Designing a minibinder against a sigma-70 region 2 domain

The target was a protein from a Bacteroidota bacterium that contains an RNA polymerase sigma-70 region 2 domain. Its binding site was mostly helical and rich in arginine, with exposed aromatic side chains among the charges.

Target sequence: MMNQYNDWTDDDTRWVKRELAKRKRLVDELRSFGVDLEDIVQEVSIRVWRGLCRYDPTKASRETWMTRQLEFALRDIRRKIDRGKF

Starting binder, a 93-residue minibinder: MLEKWKEVEKLLAKSEKKKNKLEEILEKVDDEEYKEVIEDLIDGYDNEKEIVEELKEAFESGEAEEEEFDKSIAFLSQLLSLMEEEIKKVESQ

The two are predicted to dock like this:
């Protein structure tokens, strides 16, 4: 049986949604430019999942690493909007 | 708070050098999955640089919180380690 390596669960999705709820003003701003909430959750989840695949618990705080991945995804979405790629 | 700012600057400068090396590596890589690994590290640097620039402005205006320096230090330390690991993999081939 596969271990927890690269496994995305409902708990991970709930974590993403909780973190996005803390940043409602930024999320609402992205939505005002026409980006669907479902697309925001998907893009953020992909980035966070990649962060889980690369995270080494012997080297850094999981919370800091994963929170940054989520924040970076939001910044990337905003930059794409600013450059007219949406 | 000045000591932590200097540590952020030091880590960002070290990370910039490794990011430049990764950009050179990216031009040579053919494996699309491995390209994504390198691109995510470069993207992490670019995003954290933006955060550090915002933190610098907050520091200069007396509005910076020590926690924000700690977050940047922790992230940049791990990022630098991961960047060095990937560079070593390529250079050992």

The binder faced the site with its second and third helices. Each step mutated the best binder so far, called the reference, which at first was the starting design. All structures and outcomes here were computed, and none was confirmed by experiment.

The first step combined Asn47Val and Glu48Phe in the second helix. Asn47 had rested on the target's Phe72 and hydrogen-bonded to its Arg79, while Glu48 formed a salt bridge with its Arg68. Once both mutations were adopted, the binder was predicted to bind far more loosely. No reliable pose emerged, so the new contacts were unknown. Removing polar partners for the arginines was a plausible cause.

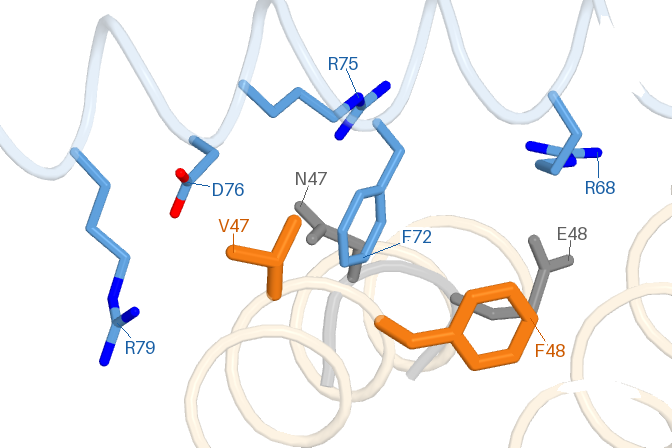
Asn47Val and Glu48Phe near target Arg68, Phe72 and Arg79, with old side chains gray, new ones orange and target residues blue. Throughout, dashed lines are the polar contacts of just the one model drawn; only those that persist from model to model count as bonds in the text.

Next came Gly44Ala with Phe75His. Gly44 had only grazed the target's Arg47 and Phe72, whereas Phe75, in the third helix, lay against its Trp65, Arg68 and Phe72. Under these mutations, predicted affinity fell sharply. Ala44 hardly reached Phe72, His75 kept the aromatic contacts but lost Arg68, and binder Asp43 lost its salt bridge to target Arg47. A smaller, more polar ring may have suited this patch poorly, though its effect was not isolated.

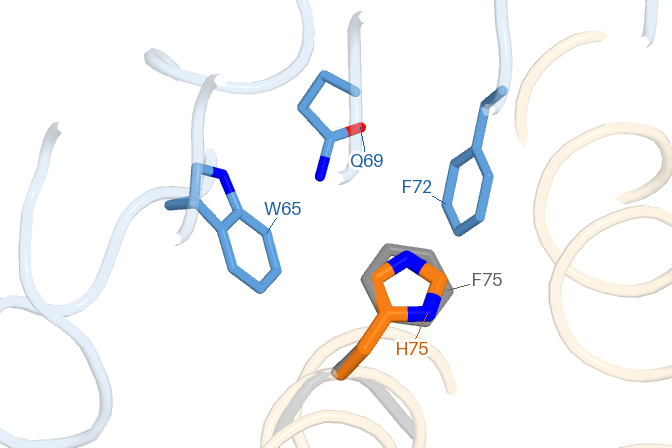
Phe75His with target Trp65, Gln69 and Phe72, the old binder overlaid on the new pose.

Gln78Ile replaced a third-helix glutamine that touched the target's Tyr55, Ala60 and Trp65. The mutant was expected to bind less avidly than the reference. Isoleucine kept Ala60 and Trp65 but lost Tyr55, suggesting that a short, branched side chain lacked the reach needed beside this target loop.

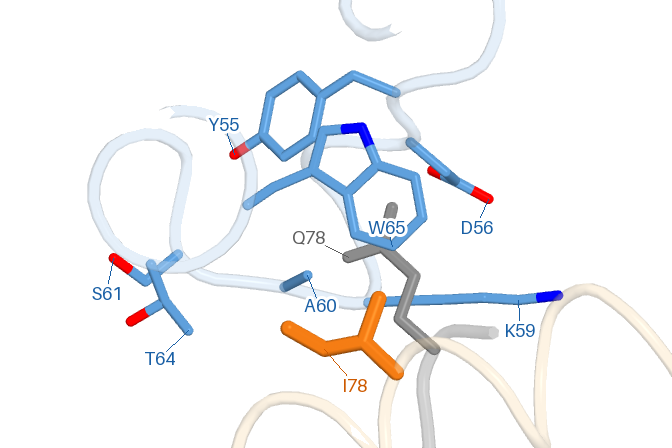
Gln78Ile among target Tyr55, Ala60 and Trp65.

Glu54Arg reversed the charge of a second-helix residue that was salt-bridged to the target's Arg75. In the model, this appeared to leave the binder worse at binding. The new arginine sat near Arg75, and binder Asp40 lost its bridge to target Arg54. Repulsion in place of attraction probably outweighed the contacts gained elsewhere.

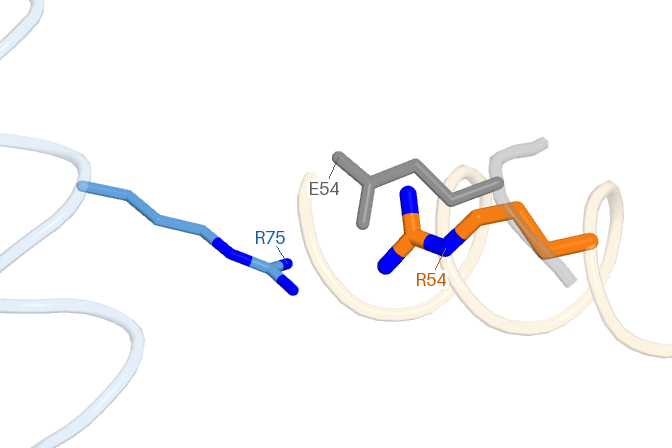
Glu54Arg beside target Arg75.

Lys71Tyr changed a third-helix residue that only brushed the target's Thr64 and Arg68. The computed verdict was an impaired binder. Tyrosine made similarly faint contact with those residues and with Thr67, which did little to explain the loss.

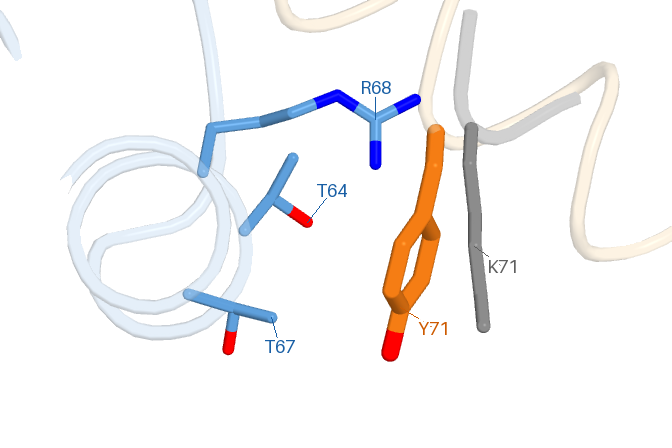
Lys71Tyr near target Thr64, Thr67 and Arg68.

Asn47Met altered, on its own, the asparagine that met the target's Phe72 and Arg79. With methionine in place, the target was predicted to be engaged less well than by the reference. Met47 lay against Phe72 and Asp76 but made no hydrogen bond to Arg79. This spot, flanked by charges, seemed to call for a polar tip.

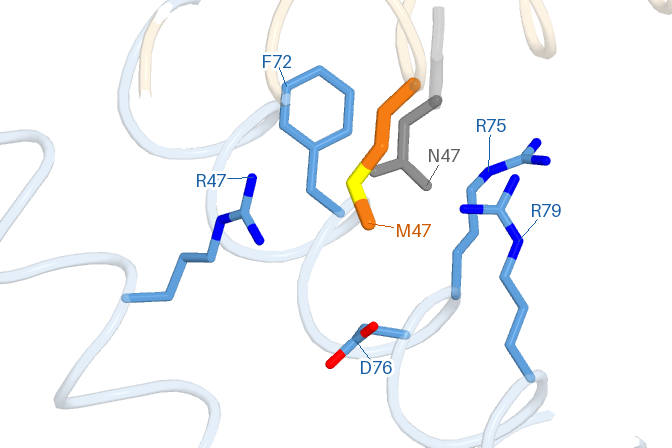
Asn47Met with target Phe72, Asp76 and Arg79.

Ser72Pro replaced a third-helix serine that hydrogen-bonded to the target's Arg68. Once it was adopted, modelled binding became far looser. Proline scarcely reached Arg68. It has neither a hydroxyl nor a backbone amide hydrogen, so it probably both removed the bond and strained the helix.

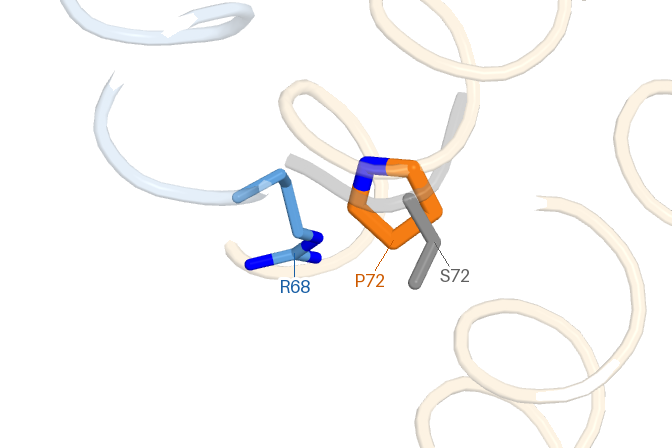
Ser72Pro beside target Arg68.

Phe75Trp enlarged the ring that lay against the target's Trp65, Arg68 and Phe72. Under this mutation, predicted affinity dropped steeply. Tryptophan touched the same residues, so the contacts alone gave no explanation. Taken with the histidine variant, the result suggested a space closely fitted to phenylalanine.

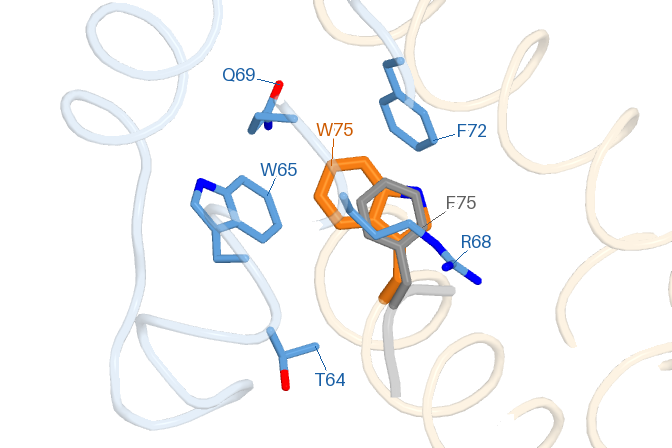
Phe75Trp among target Trp65, Arg68 and Phe72.

Gly44Asp was then paired with Asn47Gln. The glycine had made only faint contact with the target's Arg47 and Phe72, and the asparagine had met its Phe72 and Arg79. The double mutant was expected to bind more avidly, and it became the reference. Asp44 formed salt bridges with target Arg47 and Arg54, hydrogen-bonded to Gln69 and lay against Trp65 and Phe72. Gln47 kept the old contacts and added a hydrogen bond to Asp76. An acid in a vacant spot between arginines and a longer amide could both have helped, but neither was tried alone.

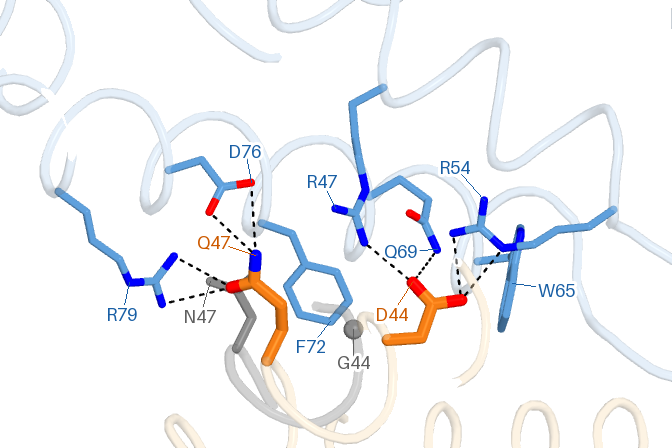
Gly44Asp and Asn47Gln with target Arg47, Arg54, Gln69, Phe72, Asp76 and Arg79.

Val37Glu and Lys71Glu added negative charge to this new reference. Val37, in the second helix, had no stable contact with the target, and Lys71 just skimmed its Arg68. In the model, the pair appeared to weaken binding. Glu37 found no steady partner, while Glu71 formed a salt bridge with Arg68. The contacts did not account for the decline, but they showed that a new salt bridge was no guarantee of a better prediction.

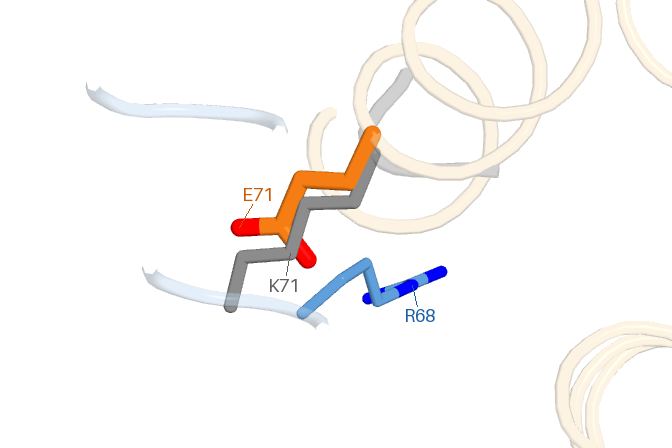
Lys71Glu beside target Arg68.

Asp43Trp came with Ile51Glu, both in the second helix. Asp43 had bridged to the target's Arg47 while lying close to its like-charged Asp76, and Ile51 had rested on its Arg68, Phe72 and Arg75. The computed verdict was a weaker binder. The pose shifted, with Trp43 spreading over target Phe72, Arg75, Asp76 and Arg79, and Glu51 bridging to Arg75 but losing Arg68. Binder Asp40 and Asp44 both lost their bridges to target Arg54, which may have cost more than the new contacts returned.

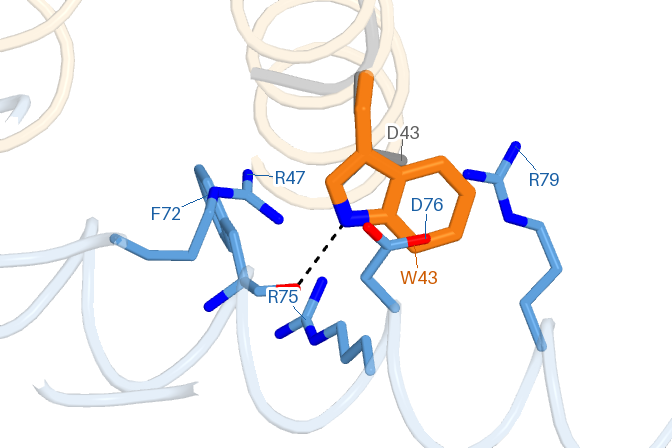
Asp43Trp with target Arg47, Phe72, Arg75, Asp76 and Arg79, the old binder overlaid on the new pose.

Asp40Glu and Lys71Pro followed. Asp40 had formed salt bridges with the target's Arg50 and Arg54, and Lys71 lay at the fringe of its Arg68. With both mutations in place, predicted engagement was poorer than for the reference. Glu40 kept the bridges, Pro71 remained peripheral, and binder Asp44 lost its hydrogen bond to target Gln69. Proline may have disturbed the third helix, although the longer acid could also have contributed.

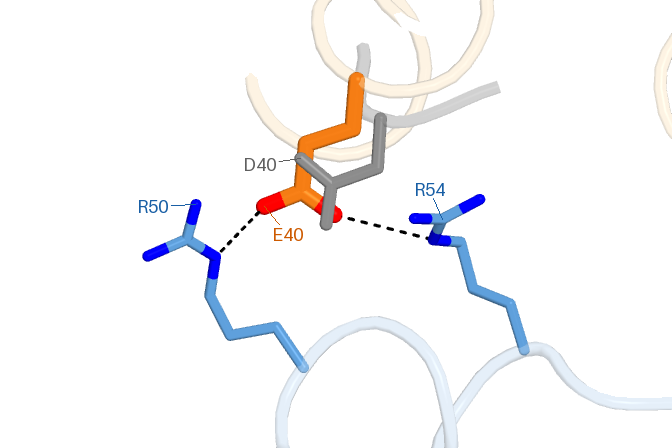
Asp40Glu with target Arg50 and Arg54.

Glu36Asp and Asp44Glu shortened one second-helix acid and lengthened another. Glu36 had bridged to the target's Arg50, and Asp44 to its Arg47 and Arg54. Once these were adopted, the binder was predicted to hold the target more loosely. Asp36 barely reached Arg50. Glu44 kept Arg54, Gln69 and Phe72 but lost Arg47 and Trp65, and binder Gln47 lost its bond to target Asp76. As the charges were unchanged, side-chain length was the likely issue at one or both positions.

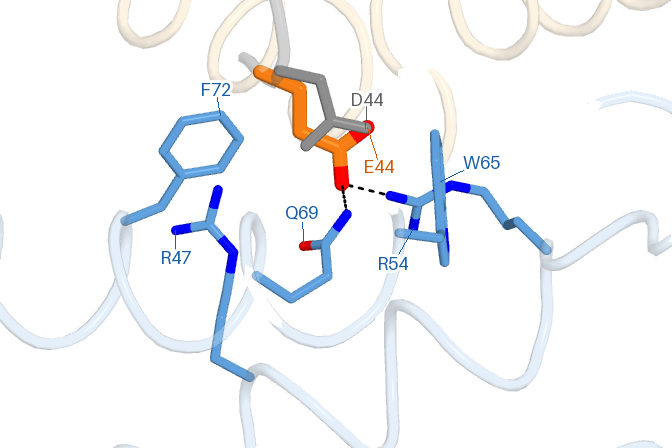
Asp44Glu among target Arg47, Arg54, Trp65, Gln69 and Phe72.

Glu48Ser and Ser72Thr changed residues that held the target's Arg68, by a salt bridge and a hydrogen bond respectively. Under this pair, computed affinity went down. Thr72 kept the hydrogen bond, but Ser48 only grazed target Phe72. Losing the Glu48 bridge was the likelier cause, even though binder Glu68 now paired with target Arg68.

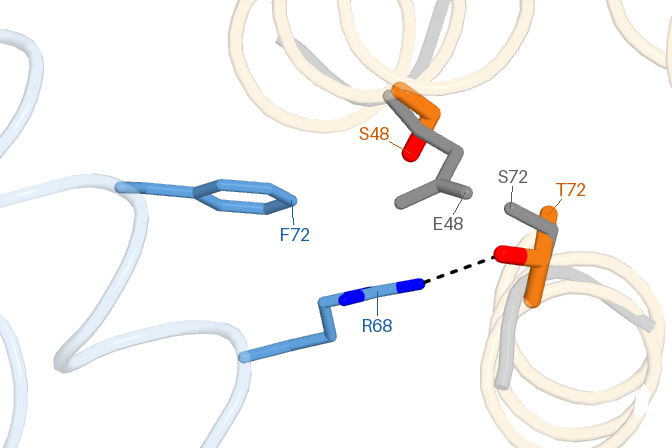
Glu48Ser and Ser72Thr with target Arg68 and Phe72.

Leu41Tyr replaced a second-helix leucine that leaned on the target's Arg54. The mutant was expected to bind more avidly than the reference, and it was carried forward. Tyr41 kept Arg54 and also reached target Trp65, while binder Ser81 lost its close contact with target Lys59. An aromatic ring can lie flat against both arginine and tryptophan, which probably suited this position.

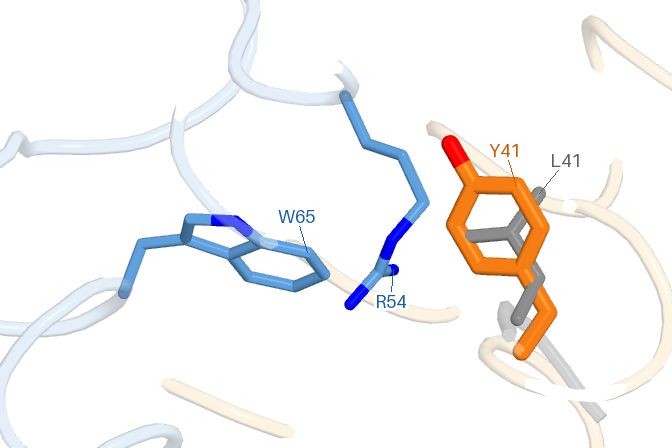
Leu41Tyr with target Arg54 and Trp65.

Glu48Tyr and Ser81Glu were made on the Tyr41 reference. Glu48 had bridged to the target's Arg68, and Ser81, in the third helix, had just brushed its Lys59. In the model, the pair appeared to leave the binder far worse at binding. Tyr48 hydrogen-bonded to Arg68 and lay against it and Phe72, while Glu81 touched Lys59. However, the salt bridge was gone, and binder Ile51 and Ser72 both lost Arg68. The bulky ring may have disrupted that arginine's setting, though Glu81 could not be excluded as a cause.

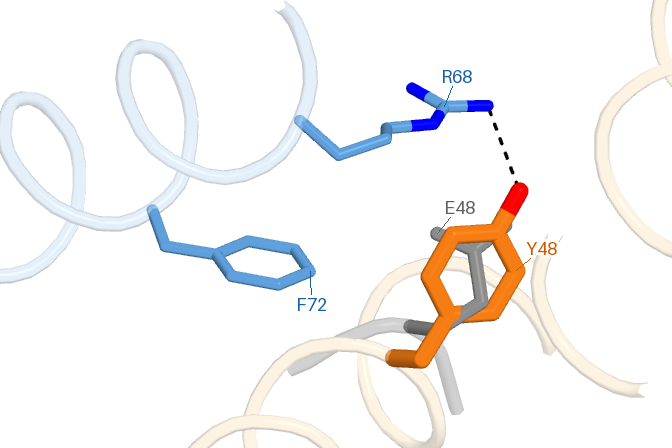
Glu48Tyr with target Arg68 and Phe72.

Glu9Leu changed a first-helix residue with no stable contact with the target. The computed verdict was a roughly equivalent binder, and the reference was kept. Leucine found no partner either, as would be expected away from the interface.

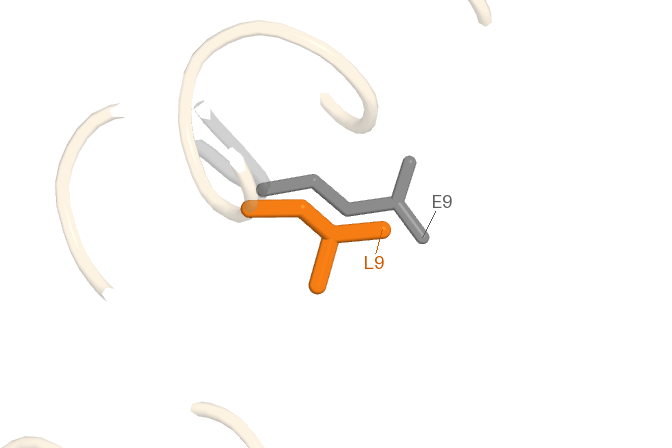
Glu9Leu, with no target residue near enough to be drawn.

The best design overall carried Leu41Tyr, Gly44Asp and Asn47Gln. It was predicted to bind far better than the starting binder, and its interface was modelled with confidence.

Final sequence: MLEKWKEVEKLLAKSEKKKNKLEEILEKVDDEEYKEVIEDYIDDYDQEKEIVEELKEAFESGEAEEEEFDKSIAFLSQLLSLMEEEIKKVESQ

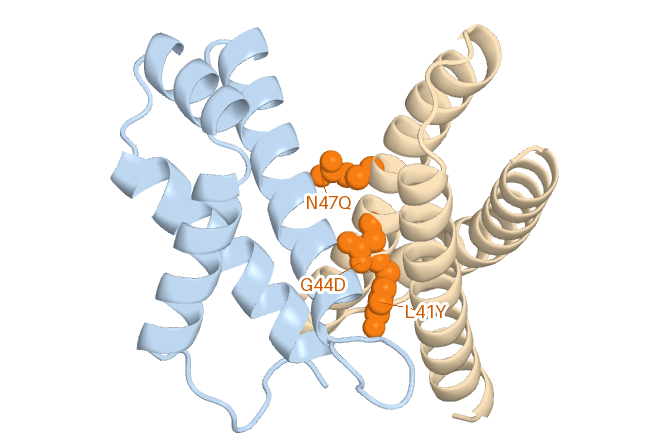
The whole final complex, with the target pale blue, the binder pale orange and side chains that differ from the start shown as orange spheres.

For this target, the predictions favored a nonpolar core surrounded by well-placed acids. The binder's Ile51, Phe75, Leu79 and Leu82 covered the target's patch of Trp65, Arg68 and Phe72, with phenylalanine the preferred ring at position 75. An aromatic residue at binder position 41 joined target Trp65 to Arg54. Among the binder's acids, Asp40 met target Arg50 and Arg54, Asp43 met Arg47, Asp44 met Arg47 and Arg54, Glu48 met Arg68, Glu50 met Arg79 and Glu54 met Arg75. Polar side chains completed the binder's face, with Gln47 bonding to target Asp76 and Arg79, a small hydroxyl at position 72 holding Arg68, and glutamine preferred to isoleucine at 78.

The predictions argued against a positive charge at binder position 54, a purely nonpolar side chain at 47, tryptophan at 75 and proline in the third helix. Variants that replaced Glu48 or Lys71, or changed the length of the interface acids, also fared worse, although most carried a second mutation. The favored changes kept the existing salt bridges and reached additional target residues nearby.